The target was an AlpA family phage regulatory protein from Pseudomonadota, possibly a single domain of it: MPSAYQSTKDLCERFRCSSRTLFRRMRRADNPFPAPAIAHAGSFNLWDADEVSAWETHERERSRNALTSFPAAASLGGQP

The starting binder was a nanobody, numbered here sequentially along its chain: EVQLVESGGGLVQAGGSLRLSCVASGITKPFRNSAWYRQPPGNERDWVATIAVTFTRYADSVKGRFTVSRDNAKNTLYLQMNSLEPEDTATYYCWDYYNGIWGQGTLVTVSS

Structure prediction before any mutation:
Amino acid sequence: MPSAYQSTKDLCERFRCSSRTLFRRMRRADNPFPAPAIAHAGSFNLWDADEVSAWETHERERSRNALTSFPAAASLGGQP
Amino acid sequence: EVQLVESGGGLVQAGGSLRLSCVASGITKPFRNSAWYRQPPGNERDWVATIAVTFTRYADSVKGRFTVSRDNAKNTLYLQMNSLEPEDTATYYCWDYYNGIWGQGTLVTVSS
Repeated sequence: MPSAYQSTKDLCERFRCSSRTLFRRMRRADNPFPAPAIAHAGSFNLWDADEVSAWETHERERSRNALTSFPAAASLGGQP
Repeated sequence: EVQLVESGGGLVQAGGSLRLSCVASGITKPFRNSAWYRQPPGNERDWVATIAVTFTRYADSVKGRFTVSRDNAKNTLYLQMNSLEPEDTATYYCWDYYNGIWGQGTLVTVSS
């Protein structure tokens, strides 16, 4: 199937975030949000849904790893 | 099938340079949003650099020393590593957001 495109509005609804948060994620150091597949000067941006899904999968993996390596948990938990 | 293959790793003295390559093979779209990660011995993968359509970003520990680039005519992503330090020792991986896959990695060892 061809990839669907998602607008800024679609992504804000999908992730329950503001557009400011979305663009901030694009500039983040670790696992930055992917750039739009179609971008124009101004506000019309479209993202490739598969790239967004891959980002989300990686973000979940990073969150899971952080929980198992969490420094506060290391002082409390039985980390080896 | 789609594969990412890293190369260019090896043993280098501190202060030296290496250029890593990541070649996409199989059926794939050109690189757009991609990244380099590294896994130091006995540690988790750490983010190194991202190359996107309109920007590049680097981890603070490599900023000014590493440069990410790509050549879409060759389906190749590059990482130029200068002023290498022992702390840069790791297996380096490329990541492609469209395909959601990792390469197999290339080992970089930086000796004092």

The site combined a target loop, roughly Arg28 to Ala37, with a helical face bearing Glu51, Ala54, Trp55 and His58. The binder's CDR1 reached both, CDR2 lay along the loop and the residues just before it, and CDR3 and the framework met His58 and its surroundings. All structures and binding effects below were computed, not measured, and may be mistaken.

The first design made the mutation W95L in CDR3, where Trp95 had packed on target His58. The predicted binding verdict was unfavorable. No reliable pose emerged, perhaps because leucine could not replace a broad aromatic surface against the histidine.

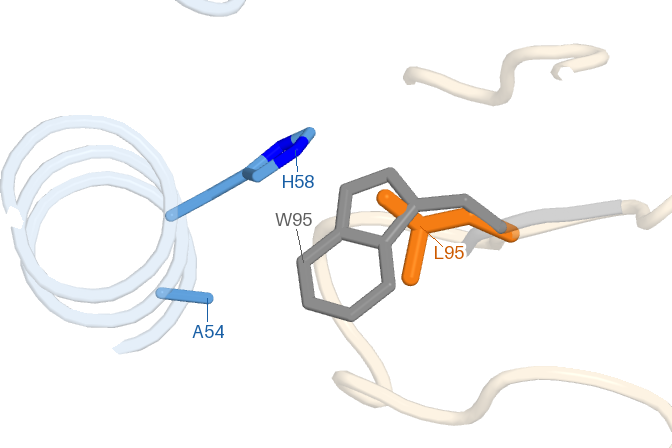
W95L on the earlier pose near target Ala54 and His58, with the old side chain gray, the new one orange and target residues blue. These views use one predicted model apiece and draw its polar contacts as dashes; only those that persist from model to model count as bonds in the text.

The next design combined R32L, N33L and R57Q. Binder Arg32 had touched target Ala37 and formed a salt bridge with Glu51. Binder Asn33 had hydrogen-bonded to target Glu51 and the Ala35 backbone, and binder Arg57 to the target's Arg27 backbone. Predicted binding was worse than that of the working design. The binder could not be placed with confidence, and with several polar contacts at stake, no one mutation could be blamed.

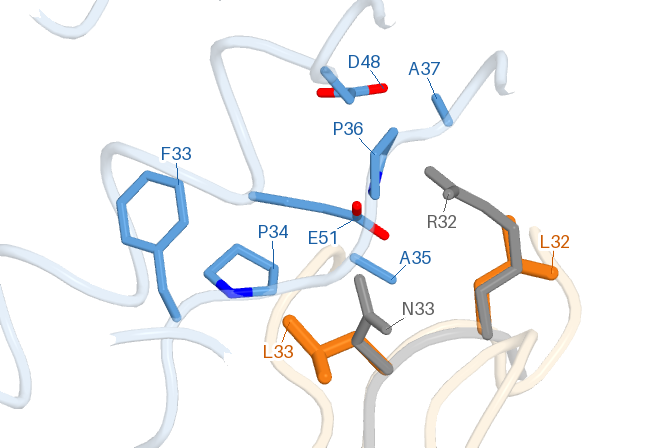
R32L and N33L on the earlier pose, near target Phe33 to Ala37 and Glu51.

Y97F removed a hydroxyl from CDR3. Tyr97 had hydrogen-bonded to target Asn31 and the Pro32 backbone, and rested on Trp55. The modelled interface was plausibly more stable, and this became the working design. In a shifted pose, Phe97 packed on target Asp30, Asn31 and Pro32. Binder Asn33 moved its backbone hydrogen bond from target Ala35 to Pro32, and binder Lys29 reached target Glu51. The gain may have come from this resettling as much as from the ring itself.

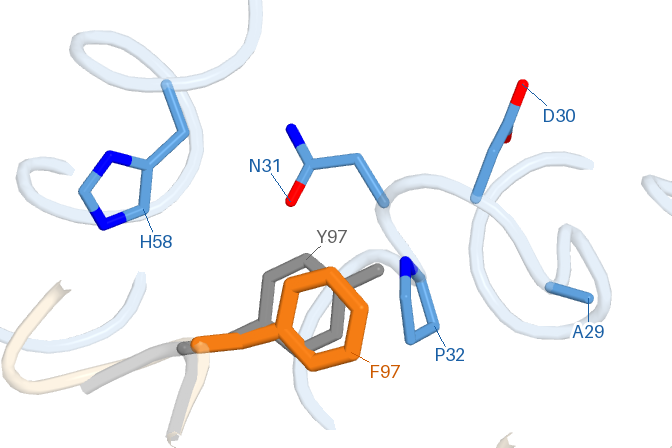
Y97F near target Ala29 to Pro32 and His58, with the old binder laid onto the new pose.

Y98H changed the neighboring tyrosine, which lay against target Asp50, Glu51 and Ala54. Swapped into the working design, it was predicted to impair binding severely. No dependable pose remained. In this arrangement, the smaller ring may have covered too little of the helix.

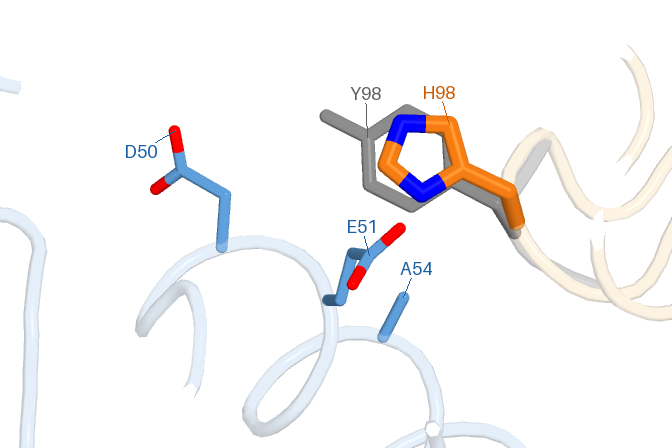
Y98H on the earlier pose, beside target Asp50, Glu51 and Ala54.

N33F replaced the CDR1 asparagine that packed on target Pro32 and hydrogen-bonded to its backbone. The computed verdict was strongly unfavorable. The model found no convincing placement. A phenyl ring cannot form the amide's hydrogen bonds and probably needed more room than the loop offered.

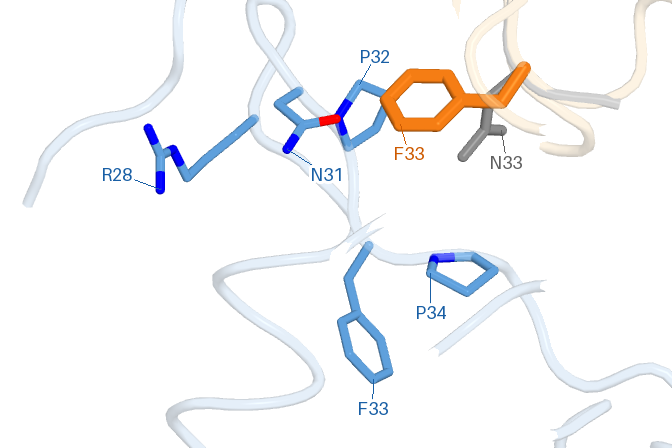
N33F on the earlier pose, near target Arg28 and Asn31 to Pro34.

T50S, F55Y and Y98E came together. Binder Thr50 had hydrogen-bonded to the target's Ala29 backbone, binder Phe55 had packed on target Arg27, Ala29 and Pro32, and Tyr98 lay on the helix. Binding was predicted to be far worse than before, and the pose was uncertain. A glutamate beside target Asp50 and Glu51 could have been repelled, although that effect was not isolated.

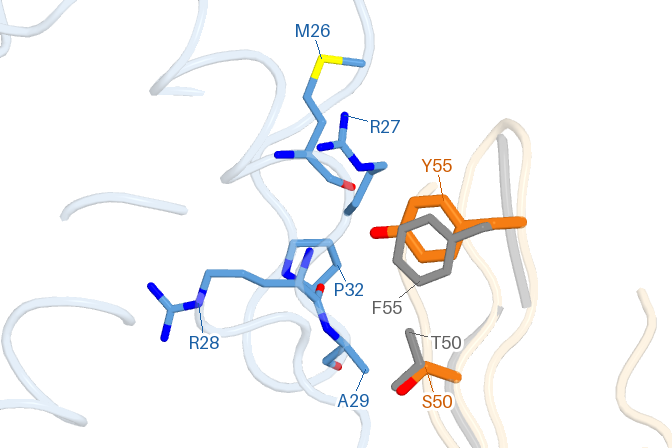
T50S and F55Y on the earlier pose, near target Met26 to Ala29 and Pro32.

Another design carried V53L, Y58R and F97L. Binder Val53 had touched target Ala35, binder Tyr58 had no lasting contact, and Phe97 lay on the target loop. The predicted interface was plausibly less stable. The pose moved, Leu53 only grazed Ala35, and Arg58 stayed unengaged. Leu97 packed on target Pro34, Glu51, Ala54 and Trp55. Binder Tyr37 gained hydrogen bonds, but binder Lys29 lost its salt bridge to target Asp48 and binder Arg32 its bond to the Pro36 backbone. These CDR1 losses may have outweighed the gains.

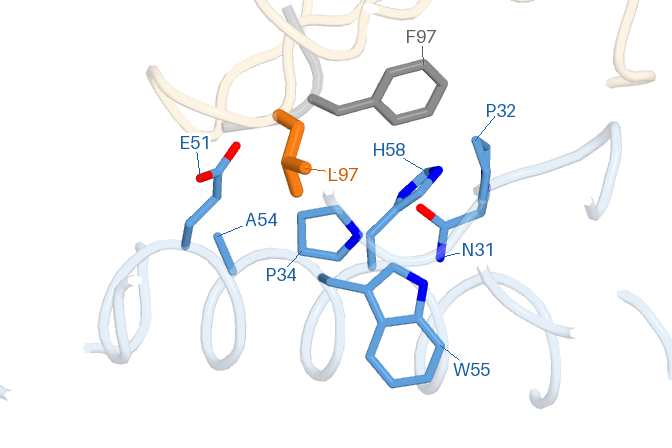
F97L among target Asn31, Pro32, Pro34, Glu51, Ala54, Trp55 and His58.

F31M, S34T and F97N followed. Of the three binder residues replaced, only Phe97 had steadily touched the target, at Asp30 to Pro32. Together the mutations boosted predicted binding, and all three entered the working design. Met31 and Thr34 made no steady contact, while Asn97 packed on target Trp55 and hydrogen-bonded to its backbone. As the pose shifted, binder Lys29 switched its salt bridge from target Asp48 to Asp50, and binder Tyr37 bonded to target Asp30. The amide plausibly suited the helix, but the other two mutations might have helped by shaping CDR1.

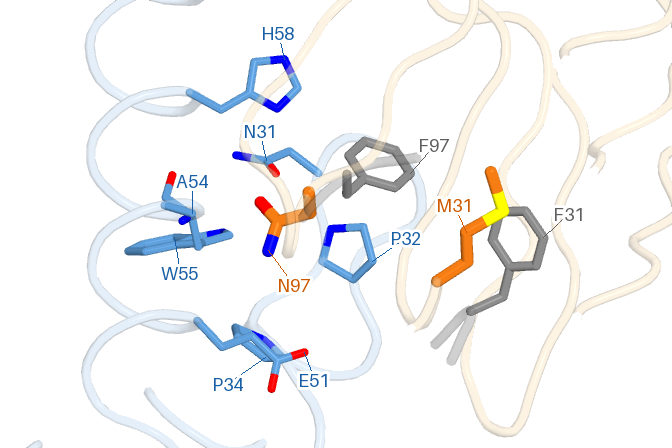
F97N and F31M, with target residues including Pro32, Glu51, Trp55 and His58.

R32P replaced the arginine that now hydrogen-bonded to the backbone of target Ala35 and Pro36 and paired with Glu51. The predicted verdict was heavily unfavorable. No trustworthy pose was found. Proline offers neither charge nor hydrogen-bond donors, so it probably broke this link between the target's loop and helix.

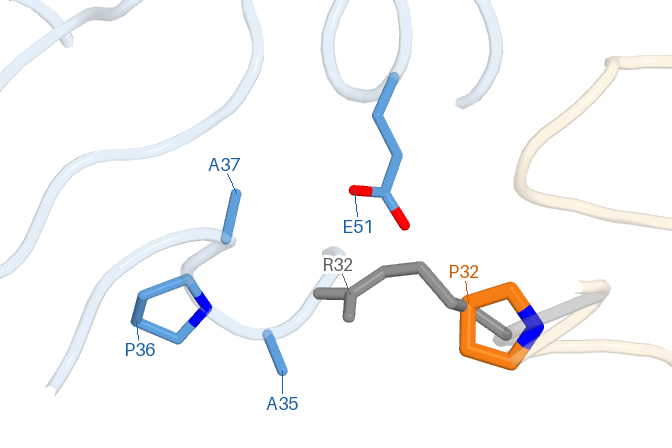
R32P on the earlier pose, near target Ala35 to Ala37 and Glu51.

N33L, R57Y and N97S were tried together. Binder Asn33 and Asn97 had bonded to the target backbone at Pro32 and Trp55 respectively, and binder Arg57 had rested on target Ala29. Computed binding fell far below that of the working design. The placement was unreliable. Losing both amides was one possible cause, but it could not be separated from the change at 57.

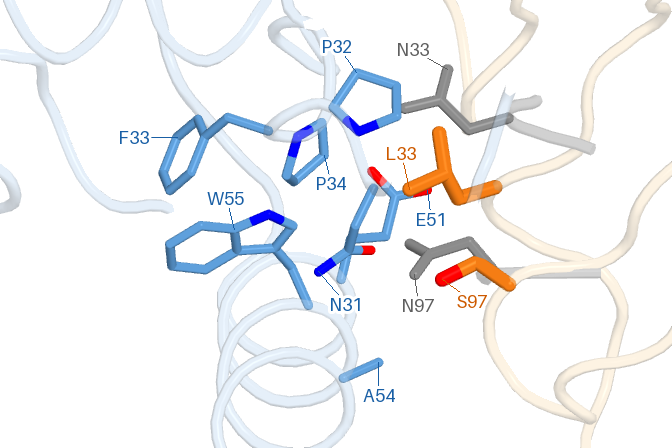
N97S and N33L, near target Asn31 to Pro34, Glu51, Ala54 and Trp55.

The next mutations were K29R, N33W and F55V. Binder Lys29 had paired with target Asp50, Asn33 had bonded to the target's Pro32 backbone, and binder Phe55 had packed on target Arg27 and Pro32. The modelled interface was plausibly much less stable, with no well-defined pose. Arginine kept the charge, so crowding at 33 or lost packing at 55 seemed likelier explanations.

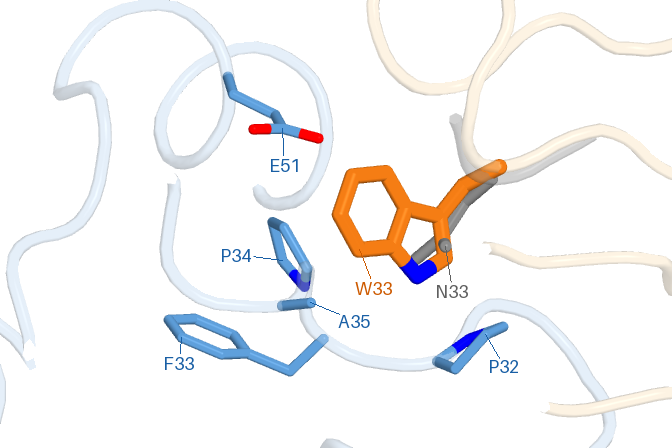
N33W on the earlier pose, near target Pro32 to Ala35 and Glu51.

F55P, R57F and Y98W altered both CDR2 and CDR3. Binder Phe55 and Arg57 had covered target Arg27, Ala29 and Pro32, while Tyr98 had hydrogen-bonded to target Asp48 and packed on it and Glu51. The combination impaired predicted binding. In the shifted pose, Pro55 made no steady contact, but Phe57 spread over target Arg27 to Ala29 and Pro32. Trp98 kept the packing without the hydrogen bond, and binder Tyr37 lost its hold on target Asp30 and its packing on His58. The new aromatic contacts apparently did not compensate.

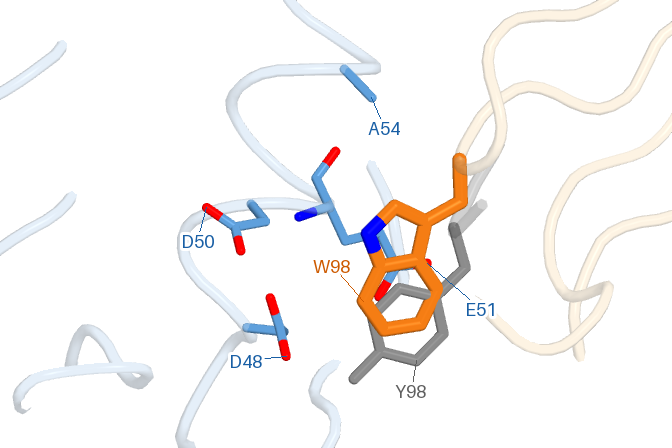
Y98W beside target Asp48, Asp50, Glu51 and Ala54.

R57Y was then made alone, at the CDR2 arginine that lay on target Ala29. The computed verdict was strongly unfavorable. The binder had no dependable placement, and the modest original contact did not explain so large an effect.

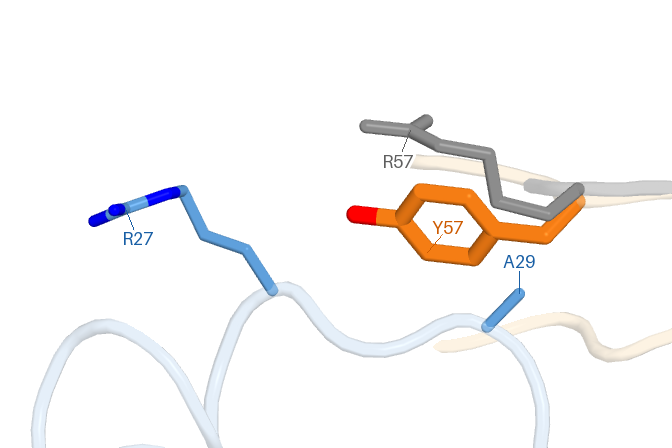
R57Y on the earlier pose, near target Arg27 and Ala29.

Y98H was made again, now with Tyr98 hydrogen-bonded to target Asp48 and packed on Asp48 and Glu51. Predicted binding was better than that of the working design, and the mutation was carried forward. His98 packed only on Glu51, so the contacts did not explain the gain. The same mutation had been predicted to do great harm before F31M, S34T and F97N. With Asn97 now against the helix, a large ring at 98 may have been less necessary.

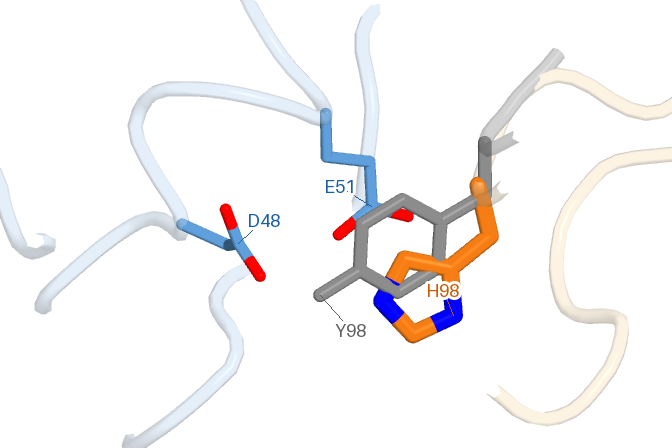
Y98H beside target Asp48 and Glu51.

R32Y put an aromatic ring in place of the arginine linking target Glu51 to the Ala35 and Pro36 backbone. The predicted interface was plausibly far less stable, and no pose was convincing. Like proline, tyrosine could not supply the salt bridge, which suggested that arginine's charge and multiple donors mattered.

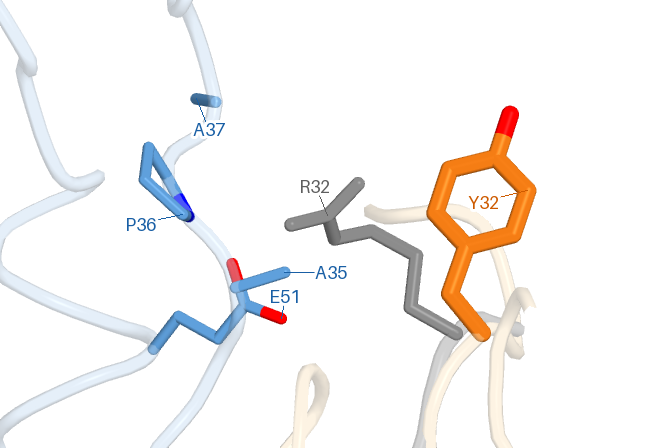
R32Y on the earlier pose, near target Ala35 to Ala37 and Glu51.

N97Q lengthened a side chain by one methylene. Asn97 had been bonding to the backbone of target Glu51 and Trp55 and packing on Ala54 and Trp55. The swap left predicted binding essentially unaltered, and the working design kept asparagine. Gln97 instead bonded to the target's Pro32 backbone and packed on Pro34, while binder Asn33 lost its own bond to Pro32. Binder Tyr37 gained one to the target's Asn31 backbone. One set of backbone contacts seemed to have been traded for a comparable one.

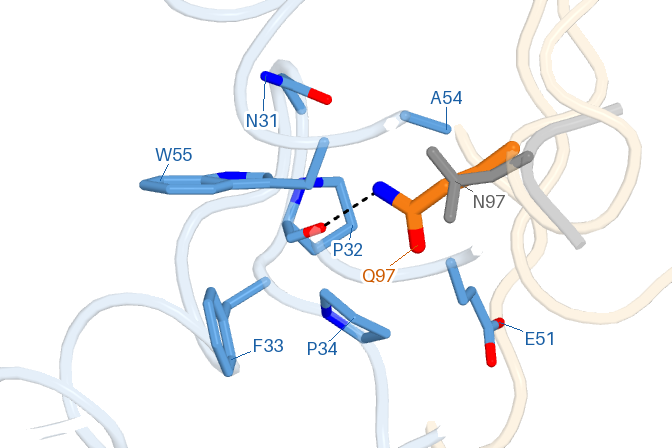
N97Q among target Asn31 to Pro34, Glu51, Ala54 and Trp55.

N33D, F55L and N97G were combined next. Binder Asn33 and Phe55 had held the target around Pro32, and Asn97 had held the helix. The predicted verdict was sharply unfavorable, with no reliable pose. Aspartate lacks the amide's donor, leucine is smaller than phenylalanine, and glycine has no side chain, so any of them could have contributed.

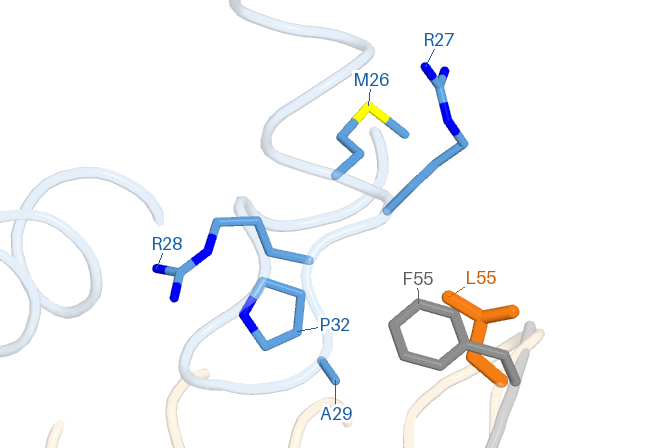
F55L on the earlier pose, near target Met26 to Ala29 and Pro32.

K29R, N33F and F55W enlarged three binder residues: the lysine paired with target Asp50, the asparagine bonded to target Pro32, and the phenylalanine on target Arg27 and Pro32. Predicted binding was far worse than that of the working design. The pose was unresolved. N33F alone had been very damaging in an earlier background and might have sufficed here.

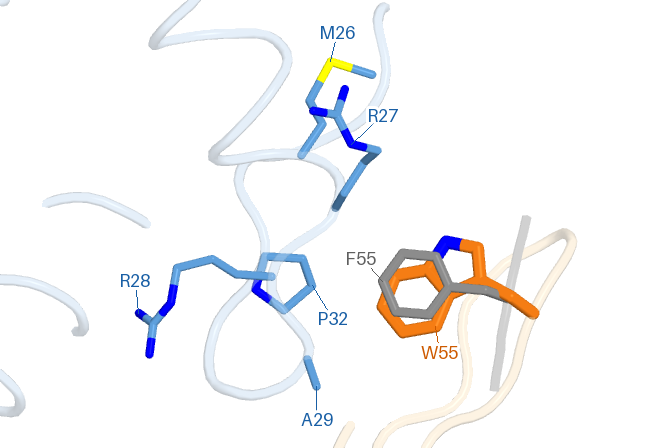
F55W on the earlier pose, near target Met26 to Ala29 and Pro32.

The best design overall differed from the start by F31M, S34T, Y97N and Y98H. It was predicted to bind far better, with moderate confidence in the modelled interface: EVQLVESGGGLVQAGGSLRLSCVASGITKPMRNTAWYRQPPGNERDWVATIAVTFTRYADSVKGRFTVSRDNAKNTLYLQMNSLEPEDTATYYCWDNHNGIWGQGTLVTVSS

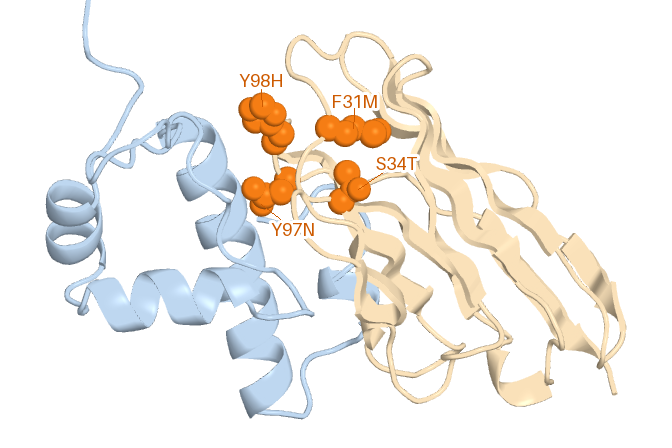
The final complex, with the target pale blue, the binder pale orange and side chains that differ from the start as orange spheres.

The predictions favored a binder that held the target's loop and helix together. In CDR1 they favored arginine at 32, reaching target Glu51 and the loop backbone, and a small amide at 33, bonding to the target's Pro32 backbone. Binder Lys29 added a salt bridge to target Asp50, though it was never varied alone. Around target His58 they favored aromatic side chains, with Trp95 supported by the untested framework residues Tyr37 and Trp102. In CDR2, Phe55 and Arg57 covered target Arg27, Ala29 and Pro32, although Phe55 was changed only in combinations.

At binder position 97, asparagine and glutamine served about equally, each finding target backbone to bond with. At 98, histidine against target Glu51 was favored only after the mutations at 31, 34 and 97 were in place. The predictions argued against proline or tyrosine at 32, bulky hydrophobic residues at 33, tyrosine at 57 and leucine at 95, and, less directly, against a negative charge facing target Asp50 and Glu51.